# Shaping a minibinder against a DUF1844 protein

The starting design is a largely helical, 91-residue minibinder set against the helices and an adjoining loop of its target, a DUF1844 domain-containing protein from Actinomycetes. Nothing here is measured: both structures and outcomes are computed predictions.

Target sequence: MHSEPGQPDGDPVEPIDPVLPVPSADPTAAADPSAGTGGVDPSVSATRDIADVAAVEVITTAAVHLMSAAAVKCGLAEDGPQGRGADYLDLDEARKLITALAALVTAAAPDIGNQHARSLRDGLRSLQLAFREASAFPDAPGEGPGERFTGSVV

Starting binder: SSARERFRETFFPIFFSPLKNGTGFRAEFRALIREDDDDDDDDFEEFLDAVDDFANDENYDDDEFEEASDVFSKFFSNHPALRRQFRFFRR

Structure prediction before any mutation:
Amino acid sequence: MHSEPGQPDGDPVEPIDPVLPVPSADPTAAADPSAGTGGVDPSVSATRDIADVAAVEVITTAAVHLMSAAAVKCGLAEDGPQGRGADYLDLDEARKLITALAALVTAAAPDIGNQHARSLRDGLRSLQLAFREASAFPDAPGEGPGERFTGSVV
Amino acid sequence: SSARERFRETFFPIFFSPLKNGTGFRAEFRALIREDDDDDDDDFEEFLDAVDDFANDENYDDDEFEEASDVFSKFFSNHPALRRQFRFFRR
């Protein structure tokens, strides 16, 4: 229990709103009031106001995107320009992505719940193994991408 | 192929769990679908109904896993923005 001496009002950008358009401060959408555009990009309304998104959602979404990009760079895509997943293989990029993912998951695990943390760690481990299998000269144990955060995967 | 299958198996629970709880994945999926076509809201609701069927079953057998993979692959092939983000599903 704490009291705040001032009221750090977040941002009441709309001083008055009799009917509606609280998330959409669009001055031009007379013909399109629901999906309005203008000063605030409609993409904000499509993805919800970031002020209303829980941290676990943001973190999990970011981790999912890191996992997807890393999988493609490890050669796991279903198809590429020549119909092969290996067409997108790029282990220098995969290492960057897996390292970032490992750091994110390790830092966030206490805050995202056991089920999410387990799932993300399982995906990360799968990618670390795929990275080793794709490497012509695999890193020594403990030296692969993200292993300074997770420990050796071999 | 084996590495791809191992990764897909770890990935589906991440999708199913957030989508079942109505978290940010629904908003992100809708935003990506709208990048391709504003009229895809009906397809998105049908996809969510199919995903909710899988999200309510925490013990997937091989047949359910294959069915879920087919649902995702079919939906992603019809929505290029999503497919560009998740390229490990079959066409």

The binder's first helix lays F7, F11 and I14 across a hydrophobic patch that includes target V64, M67, A71, L76, L120 and L127. Nearby, binder arginines pair with target E78 and E133. Helix 2 meets target E57, T61 and H65, while the binder's C-terminal tail runs past target S68, V72 and E78.

Each variant is compared with its parent, the best design so far. Residues belong to the binder unless marked as the target's.

## 1. S17L

True or false: S17L leaves binding much as it is?

Prediction: False; binding deteriorates. S17, in helix 1, only grazes target H116, whereas leucine rests against target T60 and H116. The binder repositions and F25 loses target V64, so the added bulk may disturb the wider fit.

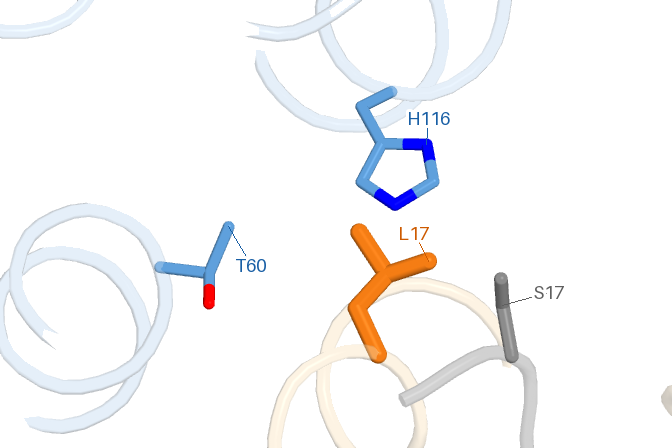
S17L beside target T60 and H116, with the old side chain gray, the new one orange and target residues blue. Here and below, any dashes link polar atoms that lie close in one sampled model; only those that persist from model to model count as bonds in the text.

## 2. F11P and Q85Y

Is the variant with F11P and Q85Y a better binder than the parent?

Prediction: No, it is a far poorer one. In the parent, F11 covers target V64 and M67, and the backbone of Q85, in helix 5, hydrogen-bonds to target S68. The variant cannot be placed reliably. Proline plausibly disrupts helix 1 as well as removing an aromatic ring, but neither substitution is tested alone.

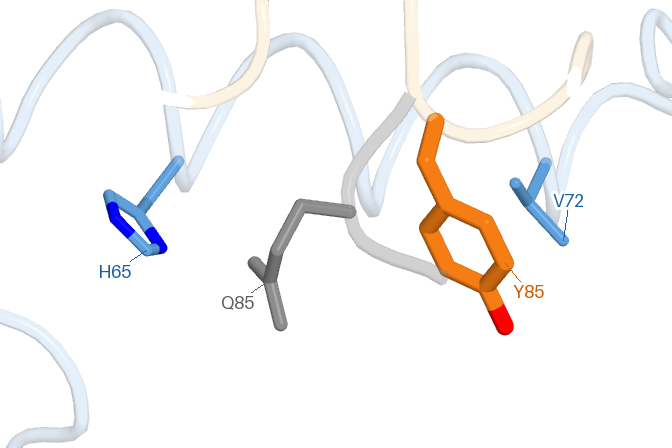
Q85Y with target H65 and V72.

## 3. G22N and G24L

What do G22N and G24L together mean for target engagement?

Prediction: Probably stronger engagement. In the loop before helix 2, G22 merely brushes target R48, while asparagine hydrogen-bonds to target T61 and the backbone of target E57. In helix 2, L24 keeps glycine's backbone hydrogen bond to target E57 and adds side-chain contact with target V53, E57, V58 and T61.

Neighbouring T23 also gains hydrogen bonds to target R48 and E57. Polar bonds and nonpolar burial may both help, though their shares cannot be separated. Both substitutions are carried forward.

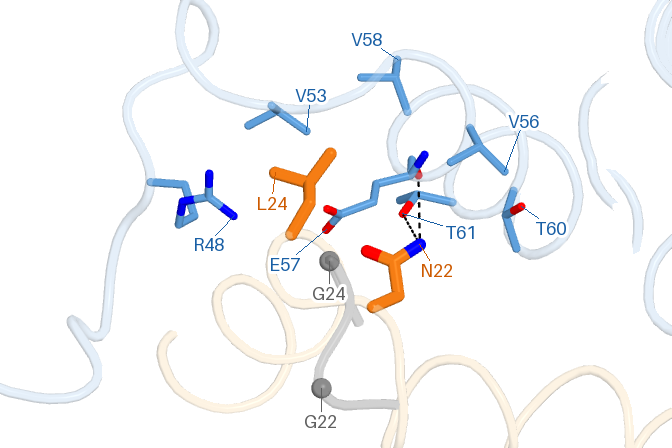
G22N and G24L among target R48, V53, E57, V58 and T61.

## 4. F89Y

True or false: F89Y makes little difference to binding?

Prediction: False; binding weakens. Either ring at this tail position only skims target E78. R87 loses contact with target V72, but the local contacts do not explain the cost of the added hydroxyl.

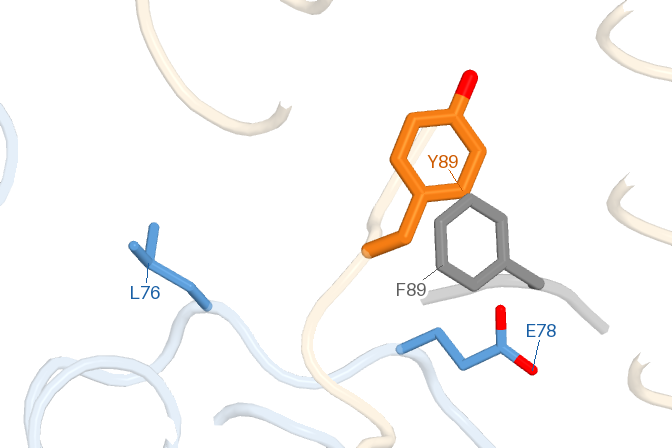
F89Y near target L76 and E78, with the parent overlaid on the variant's pose.

## 5. F86Y

Does F86Y make a better binder than the parent?

Prediction: No, they are on par. In the parent's tail, F86 lies against target H65 and S68, and tyrosine retains only the latter contact. Either aromatic ring seems acceptable, and the parent keeps F86.

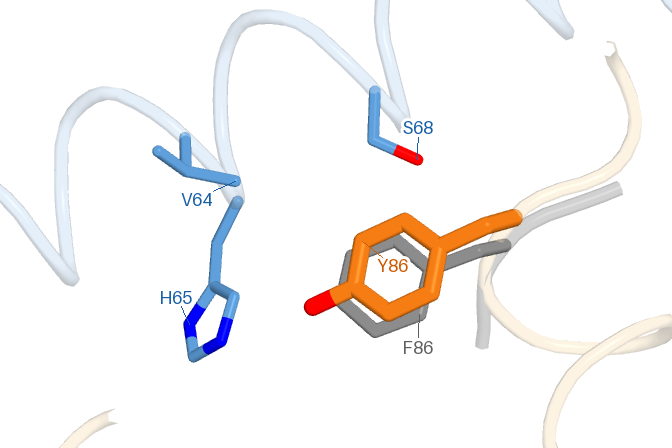
F86Y with target V64, H65 and S68.

## 6. F15N

How does F15N affect target engagement?

Prediction: Probably much weaker engagement. F15, in helix 1, has only marginal contact with target V64, yet with asparagine no dependable bound arrangement emerges. The ring may support the binder's own fold in a way that a small polar side chain cannot.

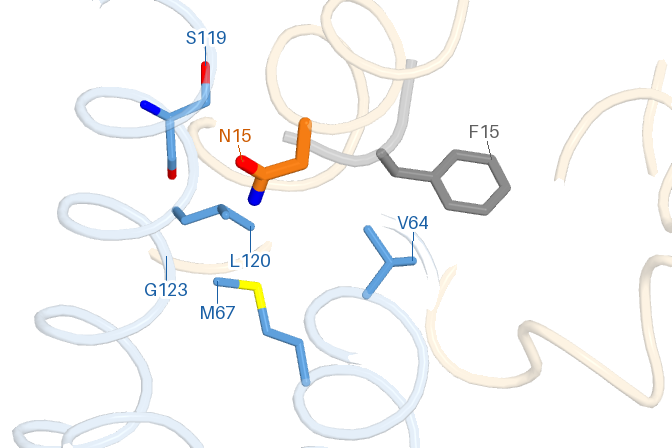
F15N with target V64, M67 and L120.

## 7. R87P

True or false: binding hardly changes with R87P?

Prediction: False; binding improves. Proline gives up arginine's hydrogen bond to target Y88, but keeps the contact with target V72 and the backbone pairing with target E78, and now nestles against target A77 and E78.

The backbones of F89 and R90 also gain hydrogen bonds to target E78, although R8 loses its salt bridge there. Proline's rigidity may hold the tail in a shape that suits this loop. R87P joins the parent.

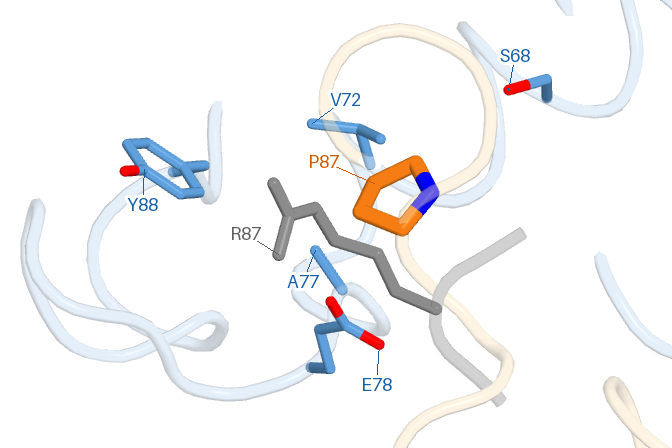
R87P among target V72, A77, E78 and Y88.

## 8. R83F

Is the R83F variant a better binder than its parent?

Prediction: No, the two are about level. R83, in helix 5, forms a salt bridge with target E78, which phenylalanine trades for contact with target E78 and G80. R84 and F86 gain contacts, while F89 and R90 lose their backbone bonds to target E78. Gains and losses may cancel, and the substitution is not kept.

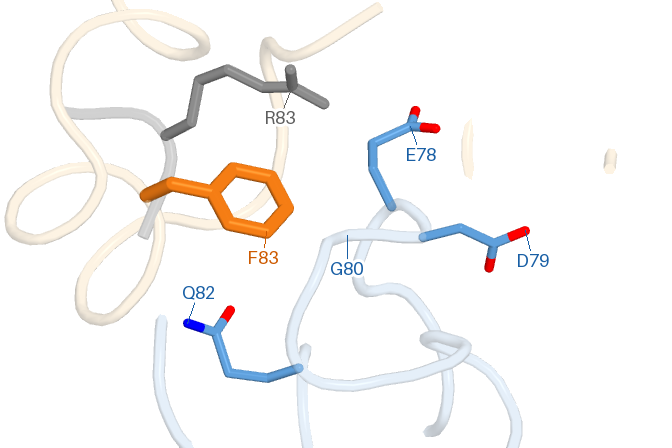
R83F beside target E78, D79, G80 and Q82.

## 9. N22L

What is the consequence of N22L for target engagement?

Prediction: Probably far weaker engagement. Leucine touches target E57 and T60, but its side chain cannot make asparagine's hydrogen bonds to target E57 and T61. The binder moves, and F7 loses target M67. The two residues are similar in size, which suggests that the polar amide is what matters.

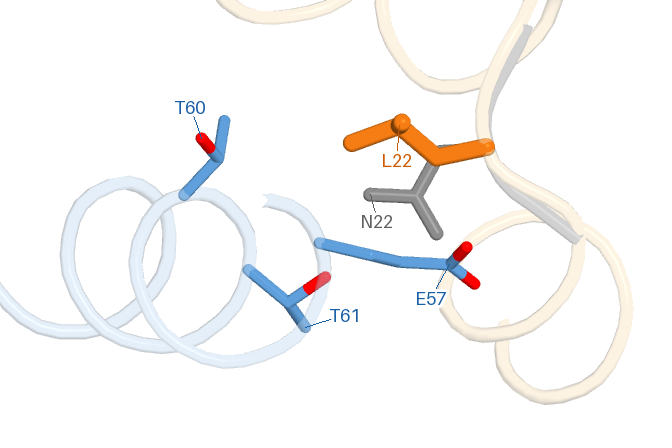
N22L with target E57, T60 and T61, the parent superimposed on the variant's pose.

## 10. L32P

True or false: L32P has little effect on binding?

Prediction: False; binding deteriorates sharply. L32 has no persistent contact with the target, yet the variant finds no convincing placement. Proline lacks the backbone amide hydrogen that a helix needs, so it probably distorts helix 2, which carries L24, F25 and E28.

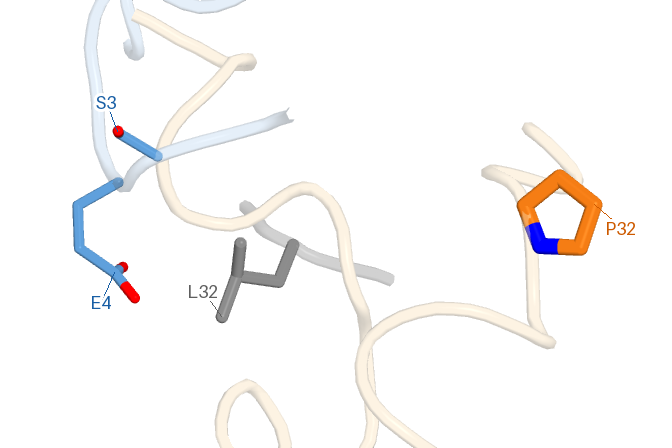
L32P with target S3 and E4, the variant overlaid on the parent's pose.

## 11. R6Y and F25L

Do R6Y and F25L together give a better binder than the parent?

Prediction: No, a much poorer one. In helix 1, tyrosine replaces a salt bridge to target E133 with a contact to target S126. In helix 2, leucine loses the ring's contact with target V64 and scarcely reaches target T61. The binder settles differently, and F7 and T10 also lose contacts. Either substitution, or both, could be responsible.

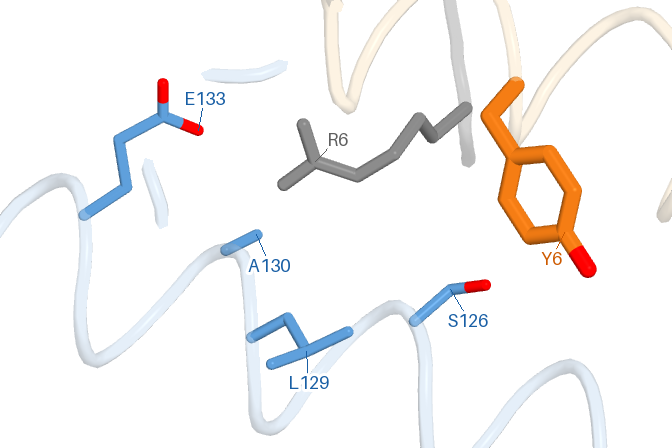
R6Y near target S126, L129, A130 and E133.

## 12. E35V and P87N

What happens to target engagement with E35V and P87N?

Prediction: It probably becomes much weaker. Position 35, in helix 2, has no lasting target contact in either form. N87 stays against target E78, but loses proline's backbone pairing with it and the contacts with target V72 and A77. A looser tail is a plausible cause, though E35V could also affect the fold.

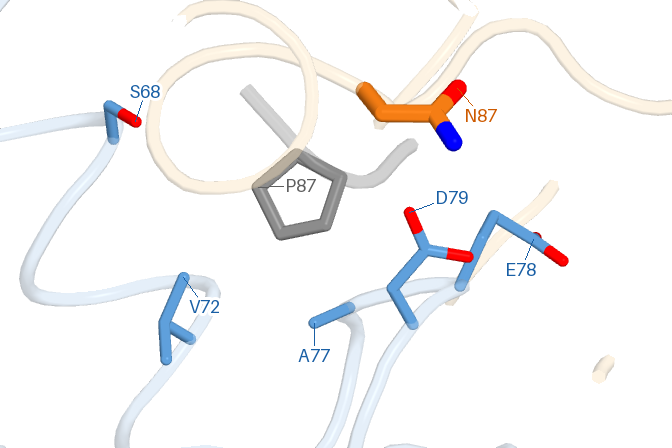
P87N with target V72, A77 and E78.

## 13. R83M

True or false: R83M leaves binding nearly unchanged?

Prediction: False; binding improves. Methionine gives up the salt bridge to target E78 and makes no consistent target contact. The binder reseats: R8 regains its salt bridge to target E78, F11 moves from target V64 to target S68, and F15 meets target V64.

Removing the charge is not a sufficient explanation, since R83F does so without benefit. Flexible, helix-friendly methionine may allow the new seating more readily. R83M is carried forward.

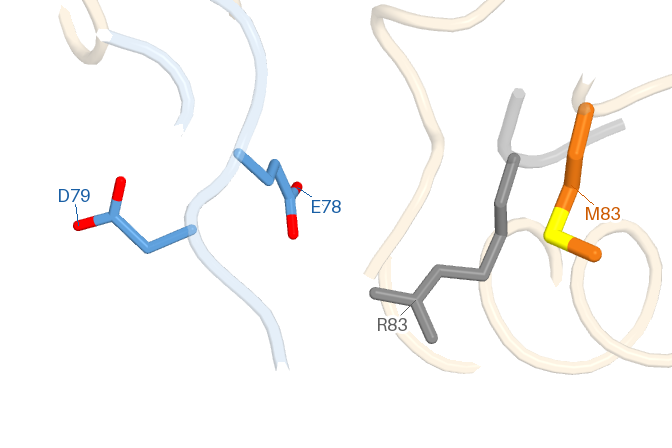
R83M beside target E78 and D79.

## 14. R91Q

Does the R91Q variant bind better than the parent?

Prediction: No, it binds less well. The terminal arginine hovers at the edge of the target loop from E78 to Q82, while glutamine makes no regular contact. The binder shifts, and F15 and F86 lose contacts. A positive charge may help by attracting target E78 and D79 from a distance.

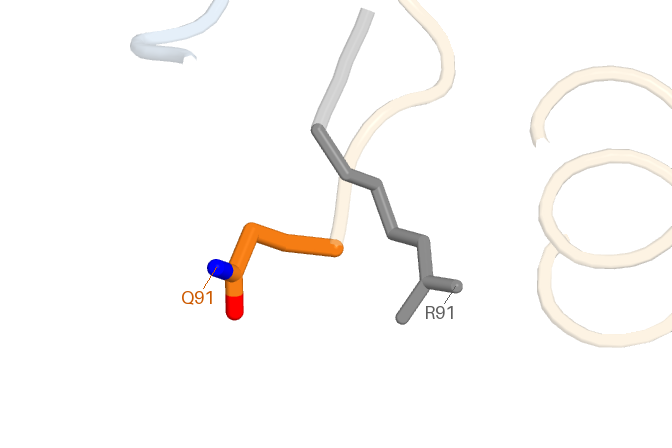
R91Q with the parent overlaid on the variant's pose and no target residue near enough to draw.

## 15. N22Y

How does target engagement respond to N22Y?

Prediction: It probably falls steeply. Tyrosine lies against target E57, T60 and H116 and hydrogen-bonds to the histidine, but asparagine's bonds to target E57 and T61 disappear. T23 also loses a hydrogen bond to target E57, and L24 loses target V58. As with leucine, new contacts apparently cannot replace the short amide's bonds.

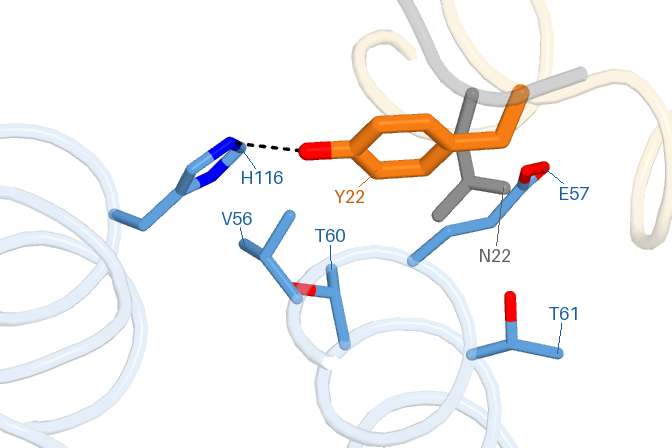
N22Y among target E57, T60, T61 and H116.

## 16. F88V

True or false: F88V changes binding very little?

Prediction: False; binding declines. In the parent's tail, F88 sits against target A71, L76 and A77 and pairs with the backbone of target E78. Valine only grazes that surface and loses the pairing. The binder moves and the R8 salt bridge breaks. The site seems to need a longer hydrophobic side chain.

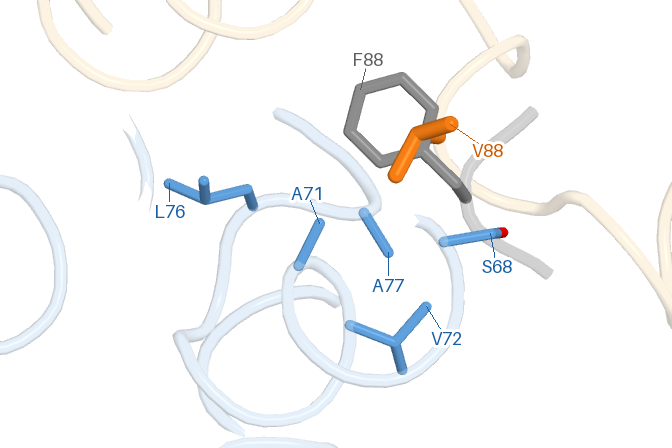
F88V with target S68, A71, V72, L76 and A77.

## 17. T10N

Is the binder better with T10N than without it?

Prediction: No, it is poorer. T10, in helix 1, fits against target D122 and G123, and asparagine keeps only the former. F11 and F15 exchange or lose contacts, and F88 loses its backbone pairing. Threonine's methyl group may suit the shallow surface over the target glycine.

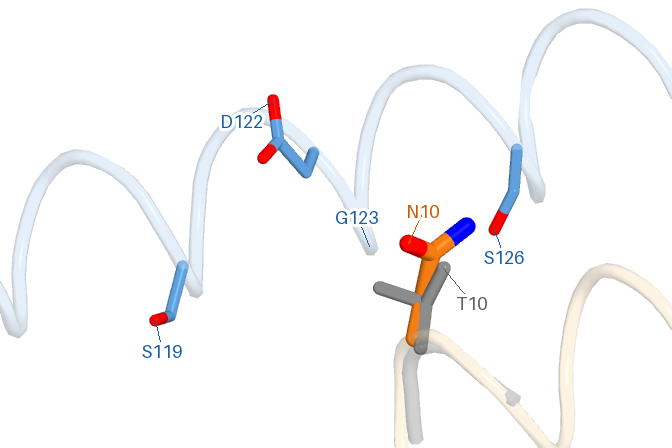
T10N near target S119, D122, G123 and S126.

## 18. E28P

What does E28P do to target engagement?

Prediction: It probably weakens it greatly. E28, in helix 2, hydrogen-bonds to target H65, whereas proline has no stable target contact. The binder changes position, and F86 also loses target H65. The missing bond and a distorted helix may both contribute.

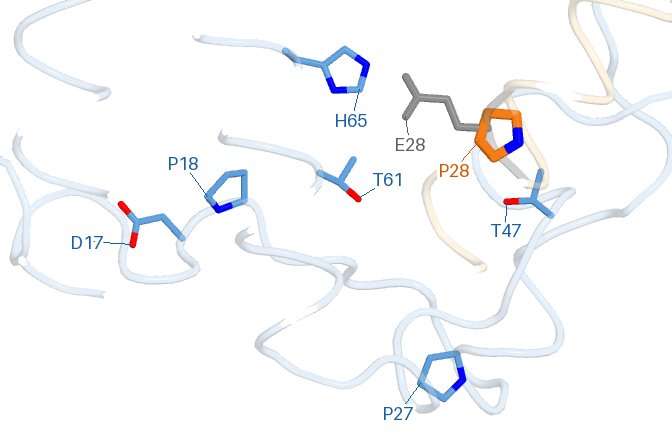
E28P with target T47, T61 and H65.

## The resulting design

The best design carries G22N, G24L, R83M and R87P. It is predicted to bind far better than the starting design, and its interface is modelled with confidence.

Final binder: SSARERFRETFFPIFFSPLKNNTLFRAEFRALIREDDDDDDDDFEEFLDAVDDFANDENYDDDEFEEASDVFSKFFSNHPALMRQFPFFRR

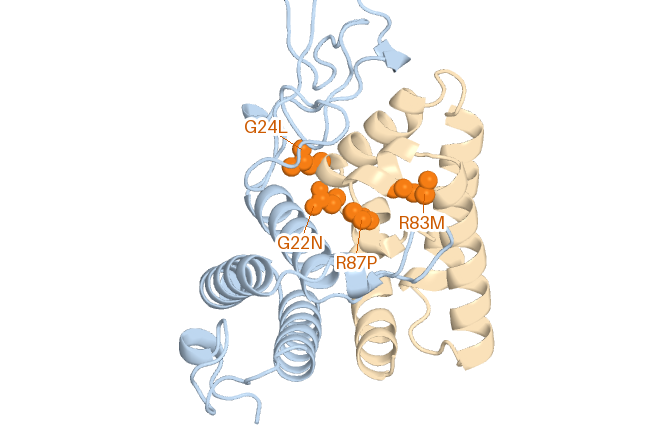
The whole final complex, with the target pale blue, the binder pale orange and the side chains that differ from the start as orange spheres.

## What does this target want from a binder?

The predictions favor a hydrophobic face on helix 1, with F7, F11, I14 and F15 covering the patch around target V64 and M67. Beside it, compact T10 fits over target G123, and R6 and R8 pair with target E133 and E78.

Around the start of helix 2, they favor a short hydrogen-bonding side chain, N22, for target E57 and T61. It is accompanied by nonpolar L24 against target V53 and V58, F25 against target V64, and E28 bonded to target H65.

Toward the C-terminus, they favor methionine at 83, rigid proline at 87, a large hydrophobic ring at 88 and a positive charge at 91. Position 86 accepts phenylalanine or tyrosine.

They argue against proline within the first two helices, leucine or tyrosine at 22, leucine at 17 and tyrosine at 89. They also advise care with residues such as F15 and L32, where a substitution can be costly even when the parent shows little contact with the target.